# Fitting a minibinder to a TetR family regulator

The surface this binder covers is mostly helical: a patch of leucines and methionines bordered by serines, glutamines and arginines. It belongs to a TetR family transcriptional regulator from Thermoactinomycetaceae.

Target sequence: MAKKKINPQELLDAAEELLLERGYSGFHFGALSEKLGIGRSTIYEYFSDKDELITAYMDQVMNRVIEDCRECAPLSGLNRLKGYLNVFLRYTQIQRIIQILPMLDLSASPEGGEAVAKLIEQHRLIHRWIVEAIEEAKSMGEIRSDQSTRLIAAMIFSSIQLPDVMQGESVTGEMVIDLLYQGLHPDNGSPNR

Starting binder: PLSSEEVSLVLAILEKAYFFIKDDPEARKELAKFVERFYEKNKDKMTEEQKKAFRRFLRLIKA

Computed backbone of the complex, before any changes:
């Protein structure tokens, strides 16, 4: 008997908590239904298996990341880079998504294939935004122009893929960029503004 | 001044970046220059263990 009406958003919120508690391997619809106080049949009304549910969760997280990154659009150059990195560091779910994605079996799911294609496009979009901000920082004289944009971007993306032990709650995009700036500042009398 | 944690954070970032670009000789040269600039600017704030780690990393990049 269904005692409680639940919507897909409530399922995704509980799934996040369960993934944090038990990881991908410990995630089962039985545990999820127990956590929510509902029957497993209610979950199956929305998702056929755990990989479909987890994929929907990942899509939701990445949509929010993209939206928050768009809010950085008024910033320019180095300040926009700091903004993007602050977004990435606030979303600890990004590290979890990176770890879980290889474990999913979506080979028989047309919806899974579309979700993966969307994640790839979102990654390409974020990469383009990072490259544009770096090039703008160079053109504004904020950072040296003789350091390749490819390498600078690699350092930015590397900063969000560090082990959890390195990602203390006080690490911000401003801190990471300011640290990297020690090697990126303009040389030979070109003042940084 | 840089804390020991901040120095460790930078080294971890640079080591991760090296992993992604190690098969590109030009990118390796650029990374080495970045590491040299960072090290020379900040070495008086580093422990001897950290200095050794940076020098070891530089040798790896340049090999």
């Amino acid at each position: 008997m269904a005692k409680k009406k639940i919507n897909p958003q409530e399922l995704l919120d509980a799934a996040e908590e369960l993934l944090l508690e038990r990881g991908y391997s410990g995630f089962h619809f039985g545990a999820l239904s127990e956590k929510l106080g509902i029957g497993r049949s209610t979950i199956y009304e929305y998702f056929s298996d755990k990989d479909e549910l987890i994929t929907a969760y990942m899509d939701q997280v990445m949509n929010r990341v993209i939206e928050d990154c768009r809010e950085c659009a008024p910033l320019s150059g180095l300040n926009r880079l700091k903004g993007y990195l602050n977004v990435f560091l606030r979303y600890t779910q990004i590290q979890r998504i990176i770890q879980i994605l290889p474990m999913l079996d979506l080979s028989a799911s047309p919806e899974g294939g579309e979700a993966v294609a969307k994640l790839i496009e979102q990654h390409r979009l974020i990469h383009r935004w990072i490259v544009e901000a770096i090039e703008e920082a160079k053109s504004m004289g904020e950072i040296r122009s003789d350091q390749s944009t490819r390498l600078i971007a690699a350092m930015i993306f590397s900063s969000i893929q560090l082990p959890d032990v390195m990602q203390g709650e006080s690490v911000t995009g401003e801190m990471v960029i300011d640290l990297l700036y020690q090697g990126l500042h303009p040389d030979n009398g070109s003042p940084n503004r | 001044p840089l804390s020991s944690e901040e120095v460790s954070l930078v080294l971890a970032i640079l080591e991760k970046a090296y992993f992604f670009i190690k098969d590109d000789p030009e990118a390796r040269k650029e990374l080495a220059k970045f590491v040299e600039r960072f090290y020379e600017k900040n070495k008086d704030k580093m422990t001897e263990e950290q200095k050794k780690a940076f020098r070891r990393f530089l040798r790896l990049i340049k090999a």

The binder has 63 residues, so every higher residue number here belongs to the target, and all the others to the binder. Each step makes replacements in the working design, the best one so far, and is compared with it. All structures and outcomes are computed predictions, not measurements.

## The hydrophobic patch and its polar border

True or false: L to V at position 9, L to E at 31 and F to L at 34 together strengthen binding. False; predicted binding gets far weaker. In the working design, L9 meets target V171, L31 meets L151, and F34 nestles among Q147, M155, L180, G183 and L184. The variant cannot be placed reliably, but adding a charge and removing a ring plausibly spoil this greasy patch.

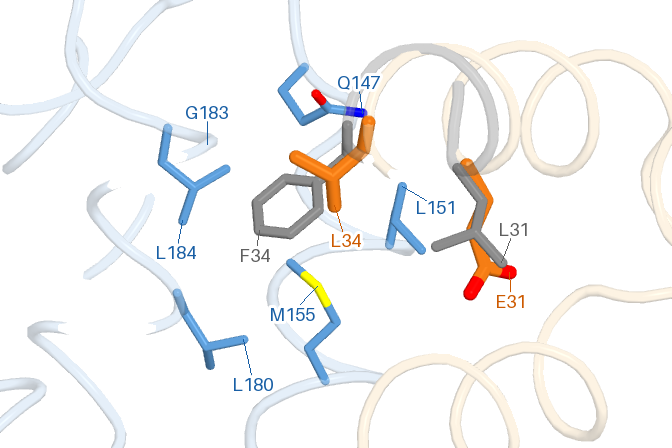
F to L at 34 and L to E at 31 near target L151, M155 and L180, with old side chains gray, new ones orange and target residues blue. Throughout, dashed lines are the polar contacts of just the one model drawn; the text counts only contacts that most of the models share.

Is K to L at position 41 affinity-enhancing, affinity-reducing or neutral? Affinity-reducing, in the prediction. K41 hydrogen-bonds to target Q182 and H185, whereas leucine only grazes Q182. This edge seems to favor a polar tip.

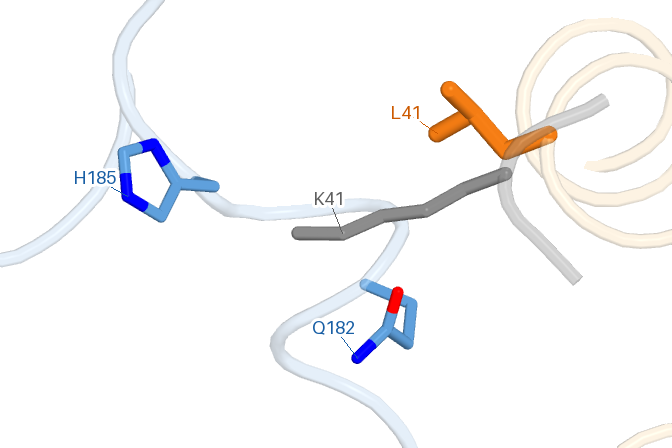
K to L at 41, beside target Q182 and H185.

Should I prioritize D to N at position 24, E to N at 30 and R to H at 37? No; predicted binding falls sharply. D24 forms a salt bridge with target R150, E30 hydrogen-bonds to S148, and R37 bonds to Q147 and the G183 backbone. No trustworthy pose emerges for the variant, so disruption of these polar links is only a likely explanation.

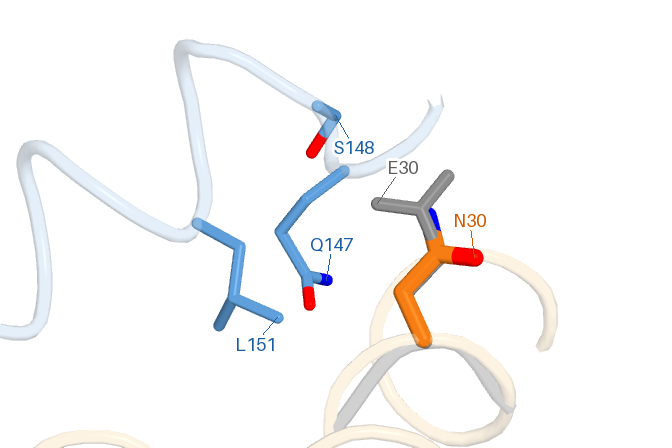
E to N at 30, overlaid on the earlier pose near target Q147, S148 and L151.

Any binding benefit from L to I at position 14, L to I at 31 and F to Q at 34? None; the set is a large predicted liability. The original residues cover target M155, L151 and their neighbors. The variant's placement is uncertain, though polar glutamine may be a poor substitute for the ring.

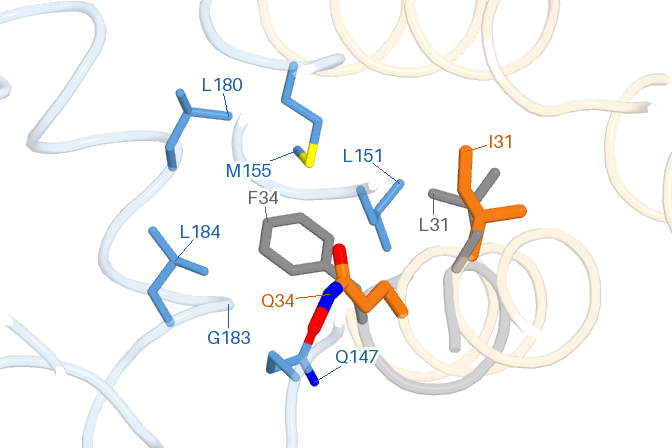
F to Q at 34 and L to I at 31, near target L151, M155 and L184.

## Along the target helix from R150

True or false: A to L at position 27 would outperform the working design. True, it is predicted to bind better. Alanine only brushes target R150 and L151, while leucine rests against R150, perhaps using the nonpolar stretch of the arginine side chain. Binder E30 also gains a hydrogen bond to Q147, although I21 leaves R150 and F34 leaves Q147. L27 is carried forward.

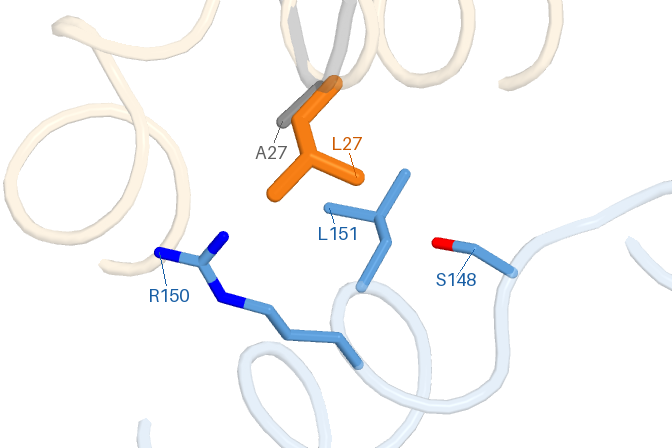
A to L at 27, beside target S148, R150 and L151.

What do A to L at position 12, I to F at 13 and L to E at 27 mean for target engagement? Much weaker engagement is expected. L12 still meets target L162, F13 trades M155 for other neighbors, and E27 bonds to S148. Meanwhile, binder A17 loses its backbone hydrogen bond to S158, and E30 loses its bonds to S148. The new contacts may be displacing better ones.

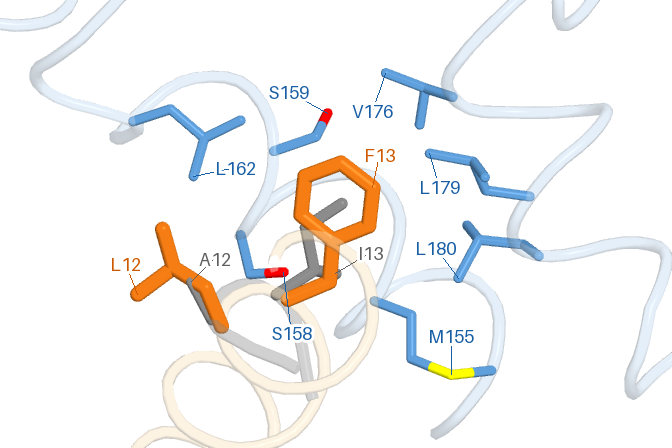
I to F at 13 and A to L at 12, near target M155, S158, L162 and L179.

True or false: F to E at position 19, E to D at 30 and F to Y at 34 strengthen binding. True, modelled binding improves. Tyrosine keeps the ring's packing and adds a hydrogen bond to the target's L180 backbone. The shorter D30 lies against Q147 and L151 as well as S148, while position 19 has no lasting contact either way. The credit cannot be divided, and all three join the working design.

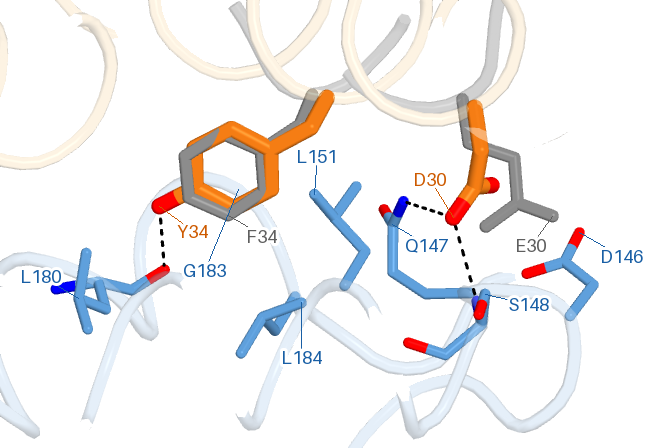
F to Y at 34 and E to D at 30, near target Q147, S148 and L180.

## The flanks near L162 and R144

How would you classify L to R at position 9: enhancing, reducing or neutral? Neutral for predicted affinity. Arginine keeps the contact with target V171, reaches L162 and M166, and bonds to the P163 backbone. The cost of confining a flexible, charged side chain may cancel these gains. L9 stays.

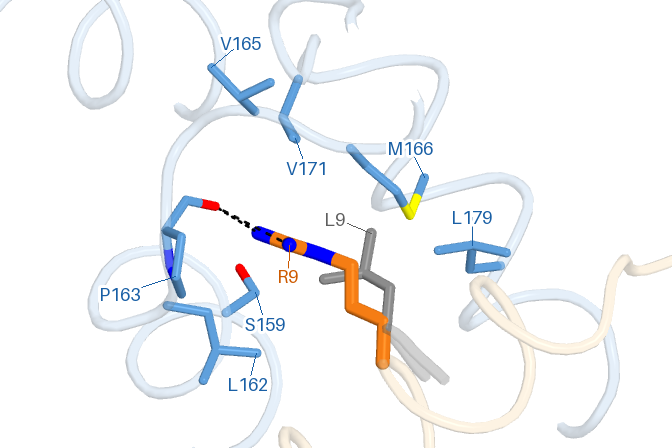
L to R at 9, near target L162, P163, M166 and V171.

Should I prioritize V to A at position 10, K to R at 16 and Q to L at 50? No particular reason; computed binding is about the same. A10 still touches target L179, R16 adds L162 to lysine's contacts with S158 and Q161, and position 50 remains off the interface. None is kept.

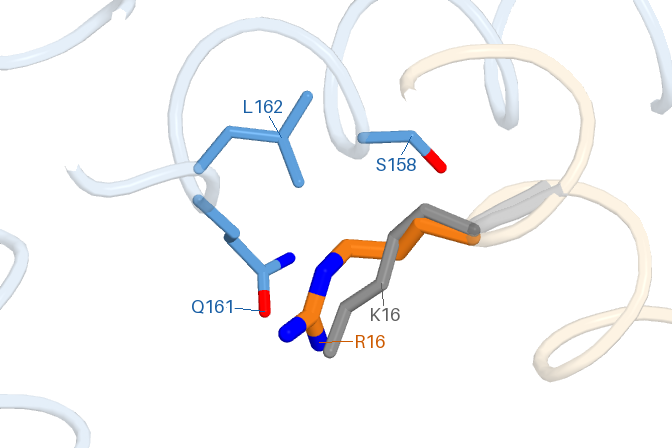
K to R at 16, beside target S158, Q161 and L162.

Any binding benefit from R to E at position 37? None; it is a predicted liability. Glutamate turns a like-charge encounter with target R144 into a salt bridge, but gives up arginine's hydrogen bonds to Q147 and the G183 backbone. Binder D30 also loses bonds to Q147 and S148. That network appears to be worth more than the charge pair.

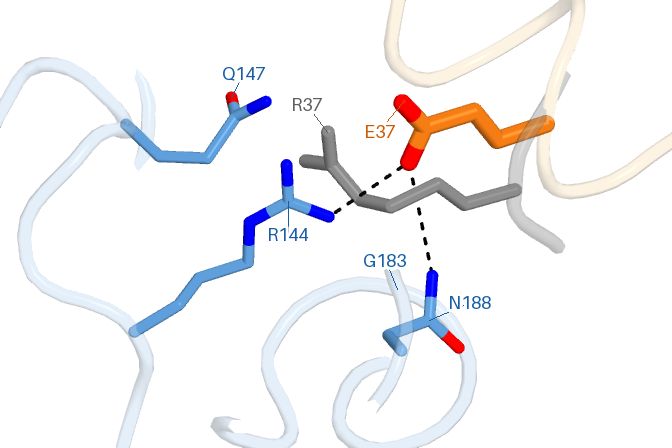
R to E at 37, near target R144, Q147 and G183.

## Around M155 and L179

True or false: F to N at position 20, D to Q at 30 and L to F at 31 would beat the working design. False, the two roughly tie in the prediction. N20 swaps packing against target S158 and Q161 for hydrogen bonds, and Q30 holds S148 but releases Q147. F31 reaches M155 as binder I13 and L14 lose it. Gains and losses seem to balance, and the working design stands.

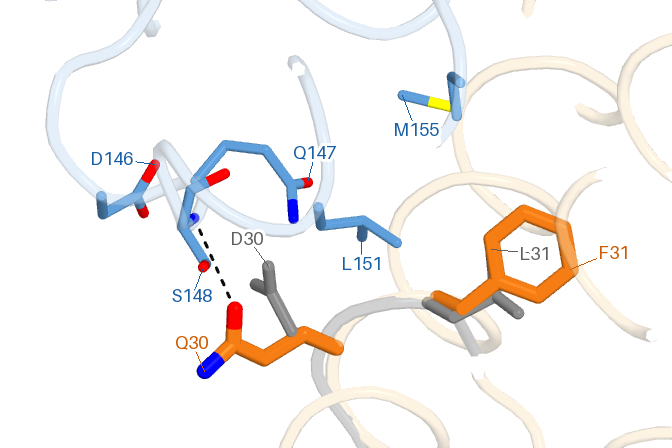
D to Q at 30 and L to F at 31, near target S148, L151 and M155.

What does V to A at position 10 do to engagement on its own? Essentially no change is expected. Alanine still meets target L179, which gains binder F38 as a neighbor and loses E6. Valine's extra bulk looks dispensable, but with nothing gained, V10 stays.

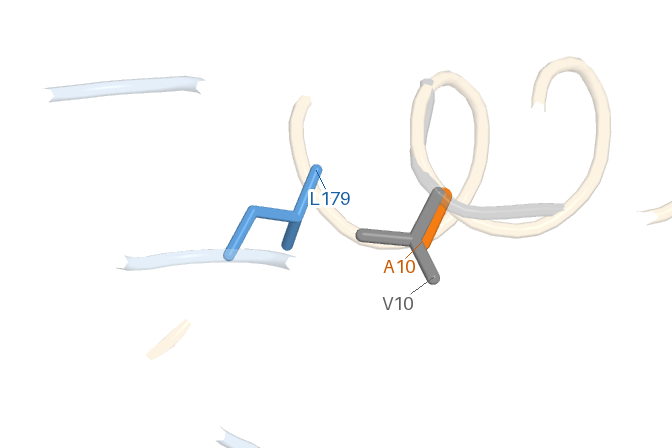
V to A at 10, beside target L179.

True or false: L to I at position 9, I to L at 13 and L to W at 31 strengthen binding. False; predicted binding is far weaker. I9 leaves target V171 and L13 leaves M155, each finding other partners. W31 extends from L151 to M155, which binder L14 loses. Tryptophan may crowd the site, but the contacts do not clearly explain so large a drop.

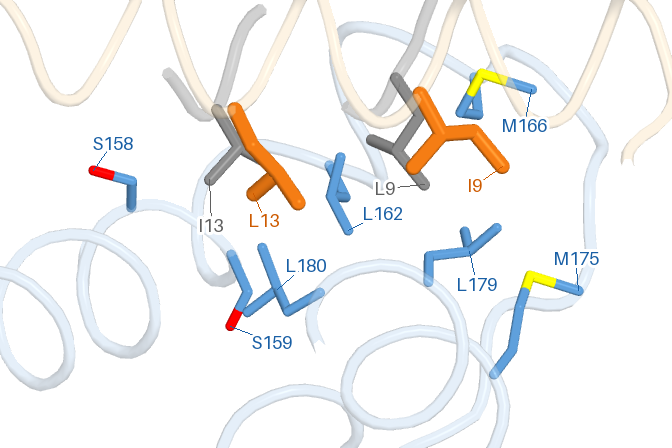
I to L at 13 and L to I at 9, near target S159, L162, M166 and L179.

Do E to L at position 6, K to Q at 16 and A to W at 17 enhance affinity, reduce it or leave it alone? They greatly reduce predicted affinity. E6 normally meets target L179, and K16 meets S158 and Q161. A17 sits against A154 and M155, its backbone bonded to S158. Tryptophan probably cannot fit there, though no dependable pose is available to confirm it.

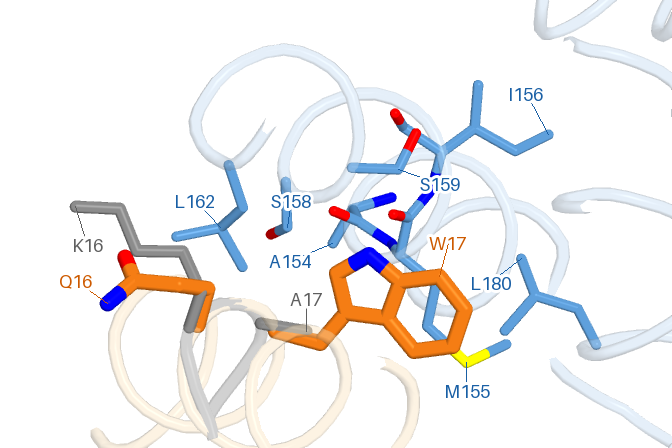
A to W at 17 and K to Q at 16, overlaid on the earlier pose near target A154, M155 and S158.

## From the G183 edge to the center

Should I prioritize L to F at position 2, R to I at 37 and N to G at 42? No; modelled binding falls. F2 settles against target L179 and Q182 where leucine only skimmed L179, and position 42 hardly reaches Q182 either way. I37 touches R144 and G183 without arginine's hydrogen bonds, and binder D30 lets go of Q147. Those losses may dominate, and glycine could also loosen the helix.

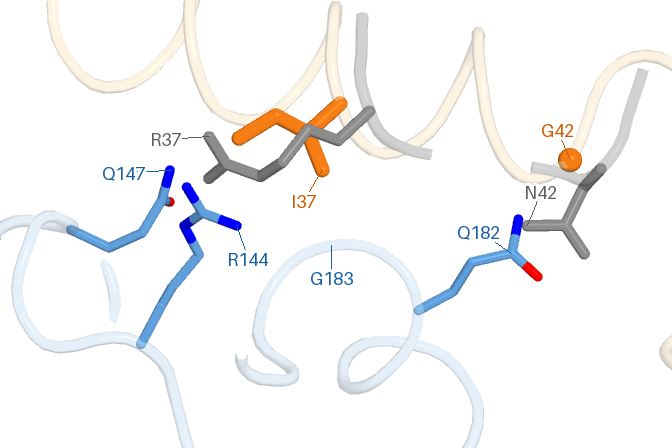
R to I at 37 and N to G at 42, near target R144, Q147, Q182 and G183.

Any benefit from L to M at position 14, A to V at 17 and R to I at 37? None; predicted binding suffers. M14 and V17 preserve the packing against target M155, but the backbone bond from position 17 to S158 disappears. Arginine's hydrogen bonds vanish again, along with part of D30's hold on Q147, suggesting a cause shared with the other replacements at 37.

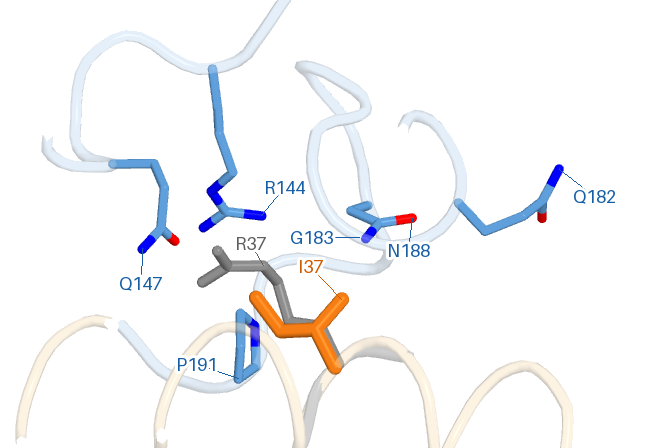
R to I at 37, near target R144, Q147 and G183.

True or false: E to M at position 6, I to V at 13 and L to R at 31 would outperform the working design. False, it is predicted to underperform by a wide margin. The original residues touch target L179, M155 with S159, and L151, respectively. The variant finds no convincing placement; a charge beside L151 is one plausible cause.

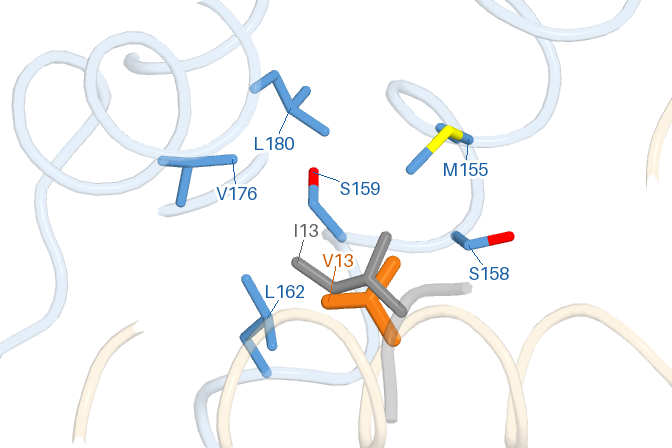
I to V at 13, near target M155, S159 and L162.

## What this target wants from a binder

The best design overall carries F to E at position 19, A to L at 27, E to D at 30 and F to Y at 34. It is predicted to bind far better than the start, with a confidently modelled interface.

Final binder: PLSSEEVSLVLAILEKAYEFIKDDPELRKDLAKYVERFYEKNKDKMTEEQKKAFRRFLRLIKA

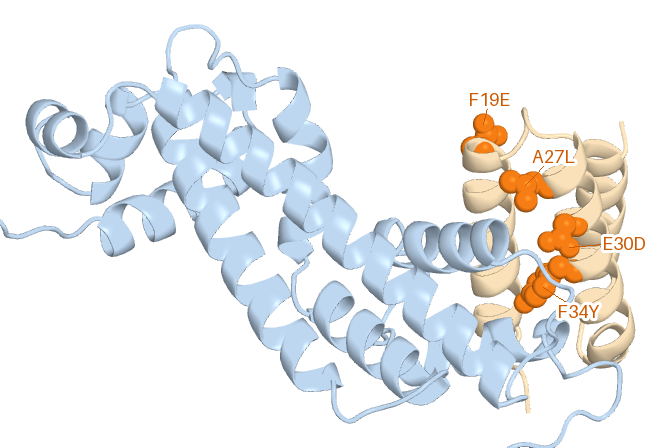
The final complex, with the target pale blue, the binder pale orange and side chains that differ from the start as orange spheres.

The predictions favor a hydrophobic center, with binder I13, L14, a small A17 and L31 covering the target around L151 and M155. They favor an aromatic ring at 34, where tyrosine can also bond to the L180 backbone, and leucine at 27 against R150, the only gain traced to a single replacement.

Around that center, they favor polar partners: D24 for target R150, D30 for Q147 and S148, R37 for Q147 and G183, and K41 for Q182 and H185. Positions 9 and 10 are more forgiving, accepting arginine and alanine, respectively.

They argue against surrendering the hydrogen bonds at 37 or 41, even for a salt bridge at 37. Charge at 31, bulk at 17, replacing I13 and losing the ring at 34 also look risky, although each appears only alongside other replacements.